# Fitting a minibinder to a deazaflavin-dependent oxidoreductase

The surface covered by the binder ran from the target's exposed N-terminal strand and first helix, across a central sheet and its loops, to a later helix bearing aromatic and charged side chains. The target was an Actinomycetes deazaflavin-dependent oxidoreductase of the nitroreductase family, and the binder was a 65-residue miniprotein. All structures and binding outcomes here were computed predictions, not measurements.

Target sequence: MTVVDIRETNRRVIEQFRAGGEVEGMHRERLALLTTTGRLSGEPRTVPMMVHRDGERWLVVASNIGAPHHPDWYLNLEADSRVRVEVDGRSFDAEALPLLGADYVRTWTELEKEYPFLADHQAKARQARRVIPIVELSEED

Starting binder: QVVLELPDELVEKFEKKSGIFPKAYIIQAAAQSILSKEDGPPPTPEEVKEFQKLMIESMEDFLKQ

This is the structural model for those sequences.
């Protein structure tokens, strides 16, 4: 059996990322920390996630591995779109803007090419009538 | 302590076909879901088993492509 202590590993990933060095078992250049405001608690909630550069846009994908519900970080940014982003040695405030319409469709197609597992996640989510959001992180000033 | 257990053969096949470090896939999913829930205390054993099932299914689905 492959055994993973996910709480301890998550804590270590965040510590390693913020320290500026190597993040064990991950590609640092594809990783970001997103901090949202907890919609129930009002507390900051920091989550490491894969981030994508699309031209000048930073994108994150709320796949939740195809689960029937959106991840809490997405629900948080729906309630309060002001977020903090740590990526590429920078830390900045951003507006979280879900993609819509034709922009969503085109962008999803591109992401599936790079990350084929997203197709399986979307198919599973759609069984529960969920469409996986794509969110632009737009740097403020 | 929140511990996931996944079959070694499944994890190895997933890494080979995907090119993704399994720990990266697992932790990013867990961090975004059961470790960051707004509505309560640390995940229950039942929630952990449900997440583990979803994780296994996600890898199995990818391998079927």
């Amino acid at each position: 059996m492959t055994v993973v202590d996910i709480r301890e590993t998550n804590r270590r990933v965040i510590e390693q990322f913020r320290a500026g060095g190597e993040v064990e078992g991950m590609h640092r250049e594809r990783l970001a920390l997103l901090t949202t405001t907890g919609r129930l608690s009002g507390e900051p909630r920091t989550v490491p996630m894969m981030v994508h550069r699309d031209g000048e846009r930073w994108l994150v994908v709320a796949s939740n591995i195809g689960a029937p519900h959106h991840p809490d970080w997405y629900l948080n940014l729906e309630a309060d779109s002001r977020v903090r982003v740590e990526v590429d040695g920078r830390s900045f405030d951003a507006e979280a803007l879900p993609l819509l319409g034709a922009d969503y469709v085109r962008t999803w197609t591109e992401l599936e090419k790079e990350y084929p597992f997203l197709a399986d996640h979307q198919a599973k989510a759609r069984q529960a009538r969920r469409v996986i959001p794509i969110v632009e992180l737009s740097e403020e000033d | 302590q929140v511990v996931l257990e996944l079959p070694d053969e499944l994890v190895e096949k997933f890494e080979k076909k995907s090119g993704i470090f399994p720990k990266a896939y697992i932790i990013q999913a867990a961090a975004q879901s059961i470790l960051s829930k707004e509505d309560g205390p640390p995940p229950t054993p039942e929630e952990v088993k449900e997440f583990q099932k979803l994780m296994i299914e996600s890898m199995e689905d990818f391998l079927k492509q």

In the starting model, the binder's short strand paired with the target's N-terminal strand, its second helix crossed the middle of the site, and its third helix reached target Ile65 and Phe117. At each step, a script edited the incumbent, the best binder so far, and the result was compared with it.

## Step 1: valine 11 to serine, phenylalanine 51 to glutamine

This pair was predicted to be strongly harmful. Binder Val11 had rested against target Thr2, whereas serine found no steady partner. Binder Phe51 had only grazed target Ile65, and glutamine hydrogen-bonded to target Asn64 instead. The new bond may have been poor compensation for losing two hydrophobic side chains.

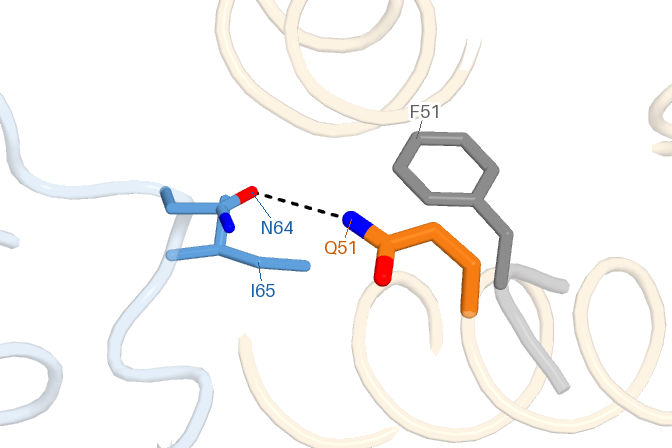
Phenylalanine 51 to glutamine near target Asn64 and Ile65, with the old side chain gray, the new one orange and target residues blue. The close-ups each come from a single predicted structure, whose polar contacts are dashed; the text goes by what most predictions agree on, which may be fewer bonds.

## Step 2: proline 7 to aspartate, glutamine 32 to leucine, methionine 55 to phenylalanine

Together, the edits were predicted to be highly deleterious. Binder Leu32 kept glutamine's contacts with target Val47 and Met49, but its hydrocarbon side chain could not keep the hydrogen bond to target Trp73. Binder Asp7 made no lasting contact, and Phe55 met target Ile65 as methionine had. The missing bond was one plausible cause.

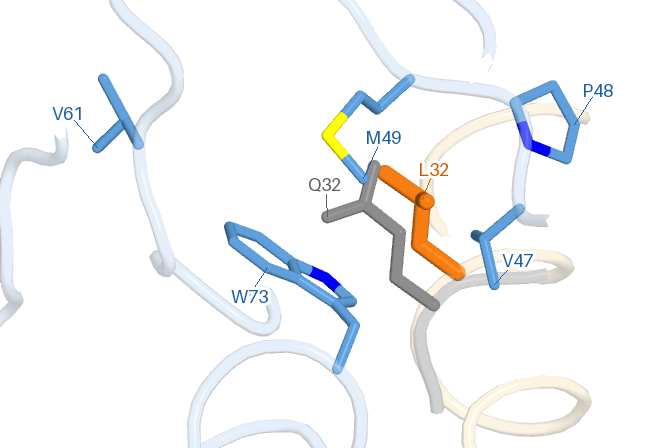
Glutamine 32 to leucine among target Val47, Pro48, Met49 and Trp73.

## Step 3: alanine 31 to tyrosine, serine 33 to glutamine

A strongly harmful effect was predicted. Binder Tyr31 extended alanine's contact with target Pro48 to Val47 and Asn10, hydrogen-bonding to the latter, while binder Gln33 bonded to target Asn64. Between them, however, binder Gln32 lost its bond to target Trp73. The larger side chains may have disturbed their neighbor's fit.

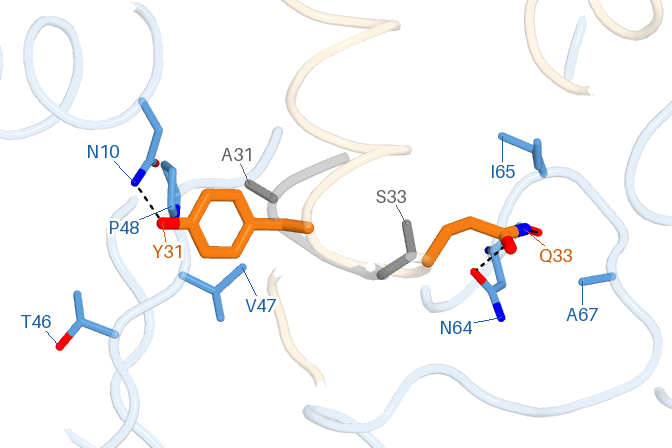
Alanine 31 to tyrosine and serine 33 to glutamine near target Asn10, Val47, Pro48 and Asn64.

## Step 4: isoleucine 34 to methionine

The edit was predicted to be harmful. Binder Ile34 had nestled against target Ile6, which methionine only brushed. Both are hydrophobic, so the difference probably lay in shape, with a flexible chain replacing a compact, branched one.

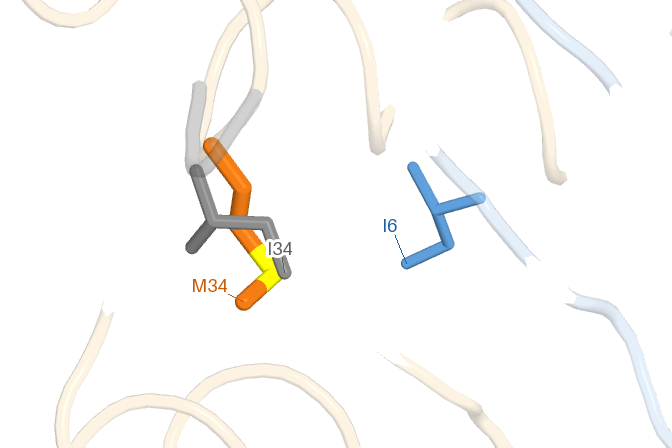
Isoleucine 34 to methionine beside target Ile6.

## Step 5: glutamine 32 to arginine

Arginine was predicted to be severely deleterious. It still lay against target Met49 and Trp73 but lost the Val47 contact and the hydrogen bond to Trp73. Tryptophan's ring NH is a donor, and arginine's side chain, unlike glutamine's, offers no acceptor. As with leucine, this suggested that binder position 32 benefited from a side-chain oxygen.

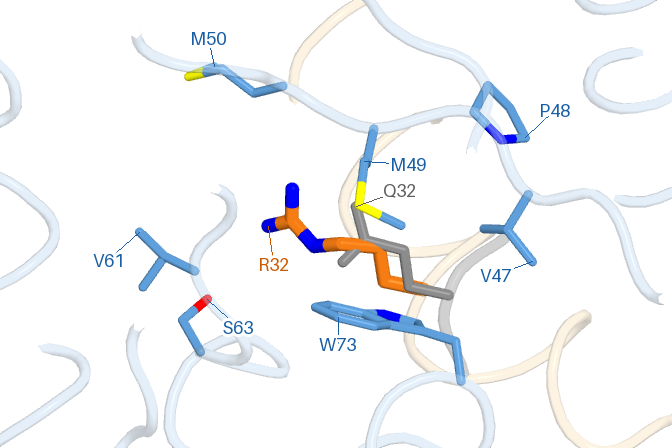
Glutamine 32 to arginine among target Val47, Met49 and Trp73.

## Step 6: isoleucine 27 to glutamate

This edit was predicted to be very harmful. Binder Ile27 had sat among target Ile6, Thr9, Asn10 and Met26. Glutamate kept Thr9 and Met26 and formed a salt bridge with target Arg12, but gave up Ile6 and Asn10. The ion pair probably did not repay the cost of putting a charge in a partly nonpolar niche.

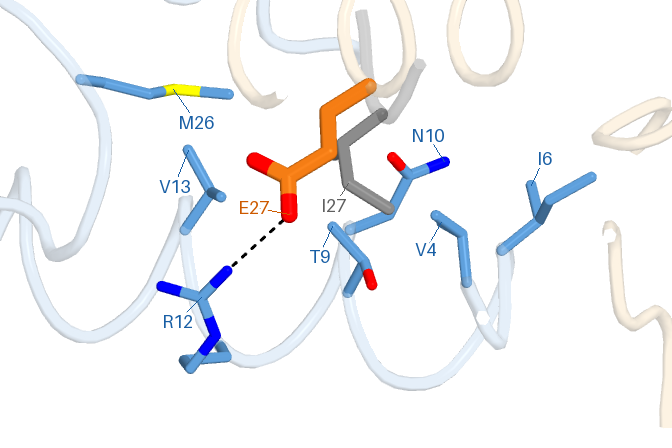
Isoleucine 27 to glutamate near target Ile6, Thr9, Asn10, Arg12 and Met26.

## Step 7: isoleucine 34 to leucine

Leucine was predicted to be deleterious here. It made no steady contact with the target, leaving Ile6 without this partner. Since leucine is an isomer of isoleucine, this result and the methionine result suggested that branching close to the backbone mattered at binder position 34.

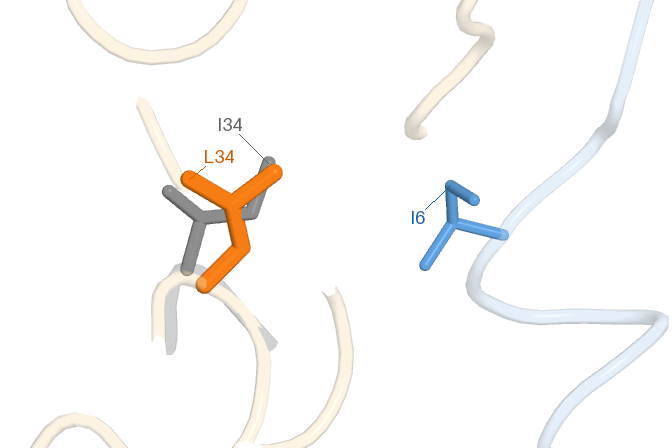
Isoleucine 34 to leucine beside target Ile6.

## Step 8: alanine 31 to phenylalanine, lysine 37 to glycine, glutamate 38 to aspartate

The combination was predicted to be harmful. The binder shifted on the target, with its Phe31 reaching target Met26, Leu31 and Pro48 through Met50. Binder Asp38 stayed beside target Arg45 but lacked glutamate's salt bridge to it and hydrogen bonds to target Ser41. Binder position 37 remained peripheral. The bulky ring may have forced the shift, although no variant tested it alone.

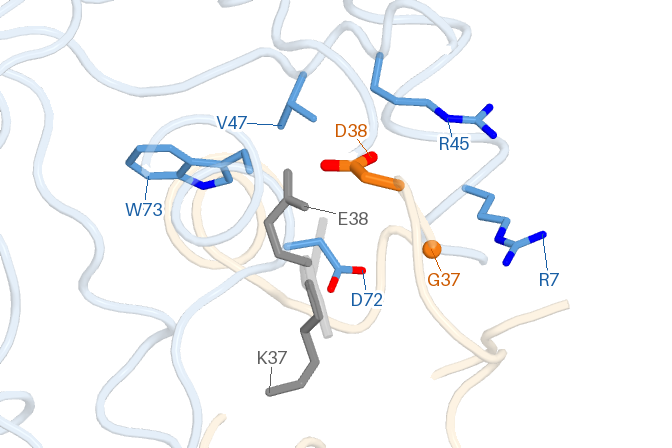
Glutamate 38 to aspartate and lysine 37 to glycine near target Arg7, Arg45, Val47 and Asp72, with the old binder laid onto the new pose.

## Step 9: leucine 6 to methionine, aspartate 8 to glutamine, methionine 55 to threonine

These edits were predicted to be deleterious as a group. Binder Met6 preserved the backbone pairing with target Thr2. Binder Gln8 still touched target Met1 but lost aspartate's hydrogen bonds to Met1 and Thr2, and the shorter Thr55 scarcely reached target Ile65. Either loss could have contributed.

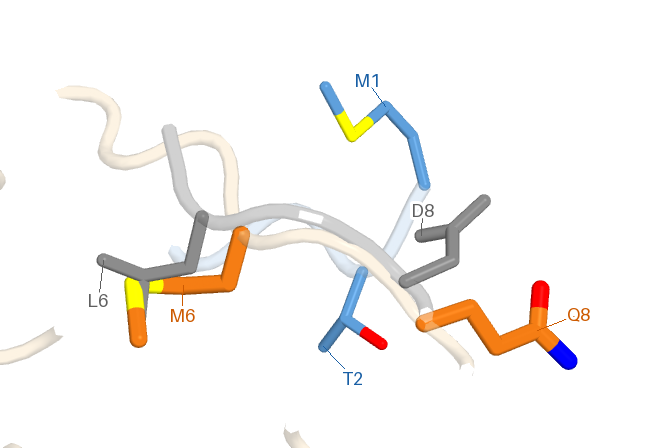
Aspartate 8 to glutamine and leucine 6 to methionine beside target Met1 and Thr2.

## Step 10: valine 2 to tyrosine, glutamate 5 to tyrosine, alanine 30 to phenylalanine

Adding these aromatics was predicted to be strongly harmful. Binder Tyr2 kept its backbone bond to target Ile6 but no longer nestled against that residue. Binder Tyr5 gained contact with target Met1 and Val3, and Phe30 met target Ile6 as alanine had. Binder Ile27 lost Ile6, perhaps through crowding.

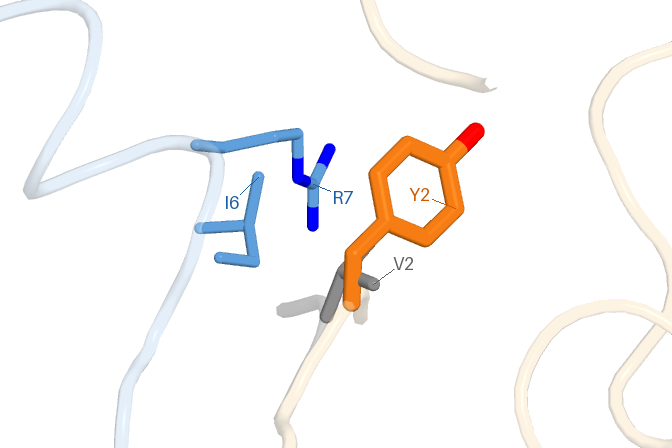
Valine 2 to tyrosine beside target Ile6 and Arg7.

## Step 11: alanine 24 to glutamate

Glutamate was predicted to be beneficial, and this design became the incumbent. Binder Ala24 had touched only target Met26. Glutamate kept that contact, hydrogen-bonded to the backbone and side chain of target His27, and formed a salt bridge with target Arg30. Unlike the edit at position 27, it added polar partners without surrendering the old residue's contacts, which probably explained the gain.

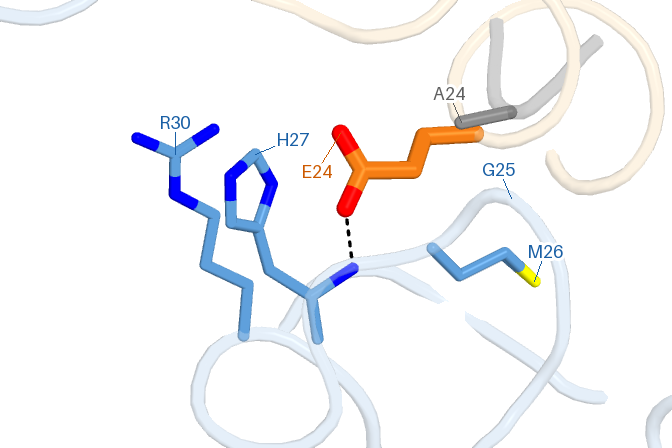
Alanine 24 to glutamate near target Met26, His27 and Arg30.

## Step 12: lysine 23 to methionine, glutamine 32 to glutamate

The pair was predicted to be helpful and joined Glu24 in the incumbent. Binder Met23 kept lysine's contacts with target Gly25 and Met26 and reached target Val4, a suitable partner for an uncharged chain, while losing Thr9 and a bond to the target backbone. Binder Glu32 kept an acceptor for target Trp73, bonded to the backbone of target Asn64 and touched Pro71. Neither edit could be credited alone.

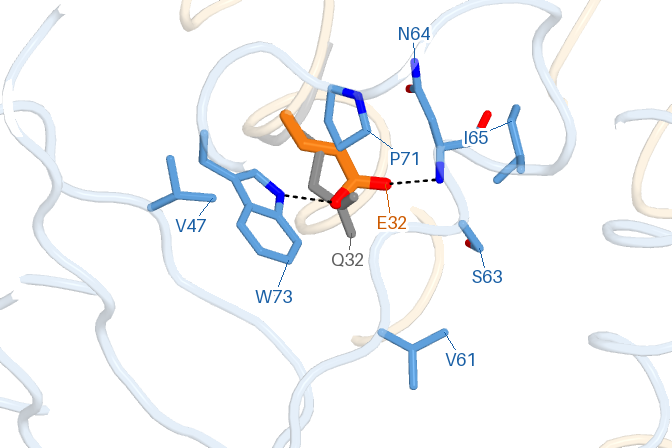
Glutamine 32 to glutamate near target Asn64, Pro71 and Trp73.

## Step 13: leucine 6 to glutamine, phenylalanine 14 to asparagine, phenylalanine 62 to asparagine

This set was predicted to be severely deleterious. No reliable binding arrangement emerged, so new contacts could not be read. In the incumbent, binder Leu6 had paired with target Thr2, Phe14 had skimmed target Phe117, and Phe62 had covered target Pro116 and Phe117. The polar replacements may have weakened the interface, the binder's own core, or both.

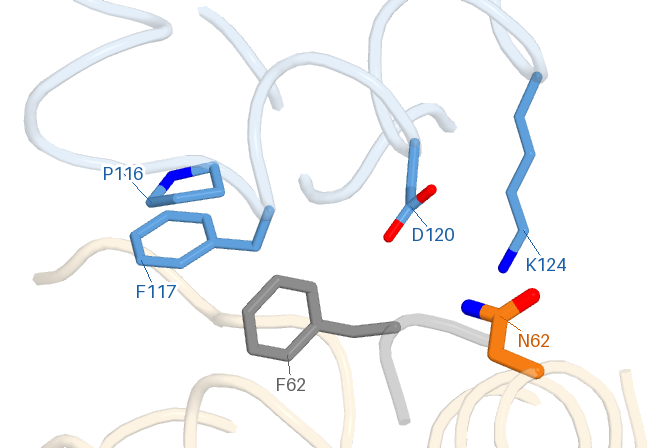
Phenylalanine 62 to asparagine near target Pro116 and Phe117, with the variant laid onto the earlier design's pose.

## Step 14: leucine 4 to glutamate, phenylalanine 21 to arginine, serine 36 to glutamine

The effect was predicted to be very harmful. Binder Glu4 kept the backbone bond to target Val4 but put a charge against hydrophobic target Ile6. Binder Arg21 lost phenylalanine's contact with target Met26, while Gln36 gained a hydrogen bond to target Asn10. Charges facing nonpolar surface were a plausible cost.

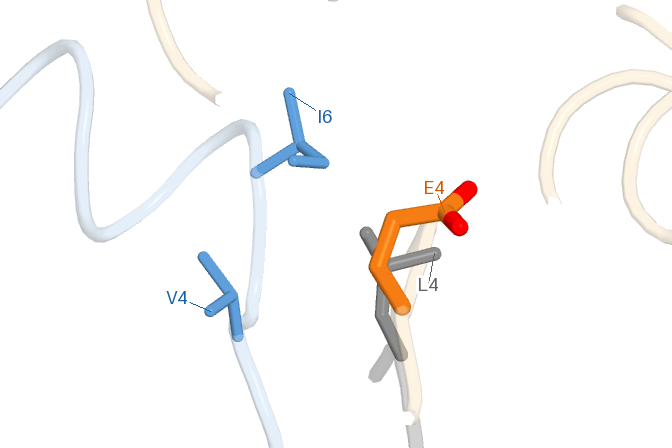
Leucine 4 to glutamate beside target Val4 and Ile6.

## Step 15: leucine 4 to tryptophan, aspartate 8 to tyrosine, glutamate 32 to glutamine

These changes were predicted to be highly deleterious. Binder Trp4 retained leucine's contacts, but Tyr8 lost aspartate's hydrogen bonds to target Met1 and Thr2. Binder Gln32 bonded to the target backbone at Val61, Ser63 and Asn64, but no longer to Trp73. Because the starting glutamine had made that bond, its loss may have reflected the accompanying edits.

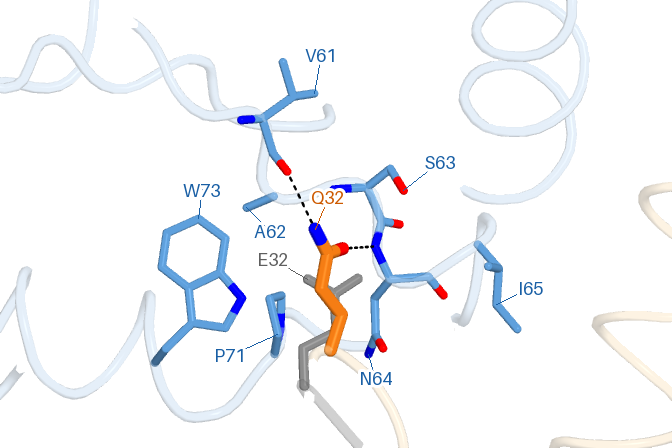
Glutamate 32 to glutamine near target Val61, Ser63, Asn64 and Trp73.

## Step 16: leucine 4 to tryptophan, glutamate 24 to leucine

A strongly harmful outcome was predicted. Binder Leu24 touched target Met26, Arg30 and Met50 but could not reproduce glutamate's bonds to His27 or its salt bridge. Binder Trp4 again kept leucine's contacts, and again binder Val3 lost target Asp5. The large ring may have distorted the strand, so the penalty could not be assigned to position 24 alone.

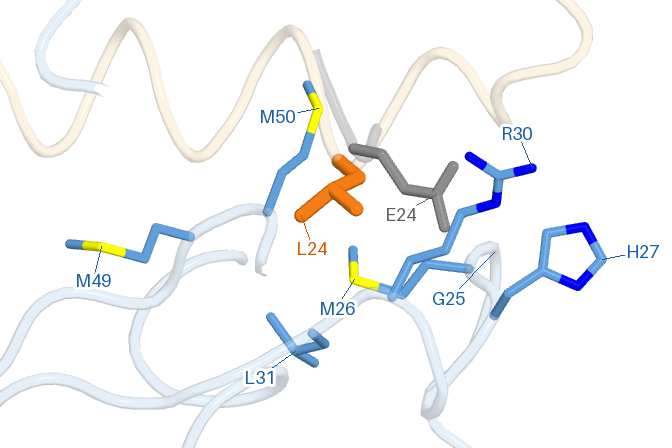
Glutamate 24 to leucine near target Met26, His27, Arg30 and Met50.

## Step 17: glutamate 5 to leucine, serine 33 to threonine

The two edits were predicted to be harmful. Binder Leu5 settled against target Val3, which glutamate had only brushed, and Thr33, like serine, hardly reached target Asn64. These contacts did not explain the result.

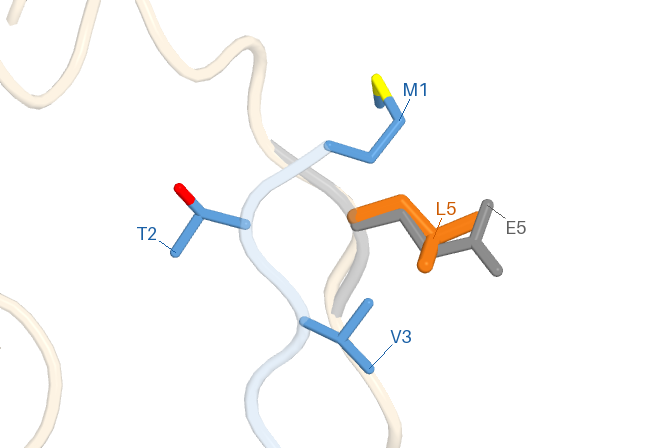
Glutamate 5 to leucine beside target Met1, Thr2 and Val3.

## Step 18: valine 2 to serine, leucine 4 to isoleucine, isoleucine 20 to valine

This combination was predicted to be beneficial and was carried forward. Binder Ser2 and Ile4 preserved their predecessors' contacts, including backbone bonds to target Ile6 and Val4. Binder Val20 kept target Tyr115 and Phe117 but lost Met50. Elsewhere, binder Phe51 reached target Ile6, and binder Glu24 lost its salt bridge to target Arg30. Isoleucine's preference for strands may have helped, but the contacts offered no clear explanation.

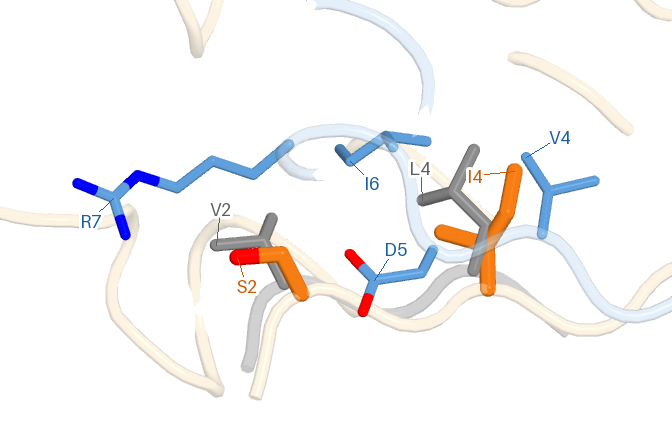
Valine 2 to serine and leucine 4 to isoleucine along target Val4 through Arg7.

## The resulting design

The best design combined the edits of steps 11, 12 and 18. It was predicted to bind far better than the starting binder, with a confidently modeled interface.

Final binder: QSVIELPDELVEKFEKKSGVFPMEYIIQAAAESILSKEDGPPPTPEEVKEFQKLMIESMEDFLKQ

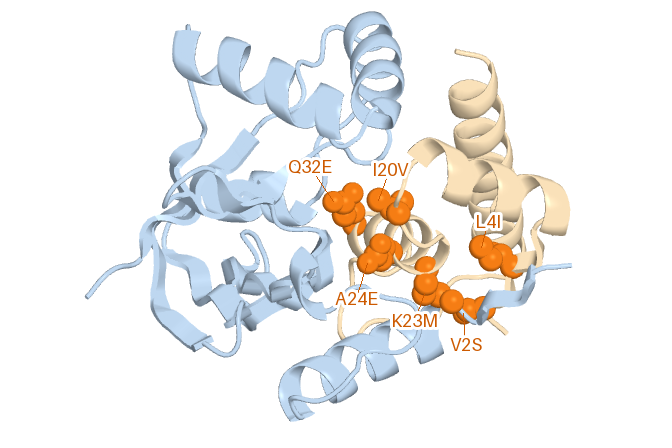
The whole final complex, with the target pale blue, the binder pale orange and side chains that differ from the start as orange spheres.

## What the target asked of a binder

The predictions favored a binder strand paired through positions 2, 4 and 6 with target Ile6, Val4 and Thr2, with binder Asp8 hydrogen-bonding to the target's N-terminus. They favored an aliphatic side chain at binder position 4 and isoleucine at 27 and 34, against the target's first strand and helix. Binder Phe21 and Met23 covered target Met26, while Val20 and Phe62 covered target Phe117, although none was edited alone.

Polar groups were favored where they had well-placed partners: glutamate at binder position 24 for target His27, and an acceptor at 32, finally glutamate, for target Trp73.

The predictions argued against charge at binder position 27, arginine at 32, and leucine or methionine at 34. Less certainly, because they came with other edits, large aromatics at positions 2, 4, 30 and 31 and replacements of Asp8 were also disfavored. A new hydrogen bond or salt bridge seldom helped when it displaced an existing fit.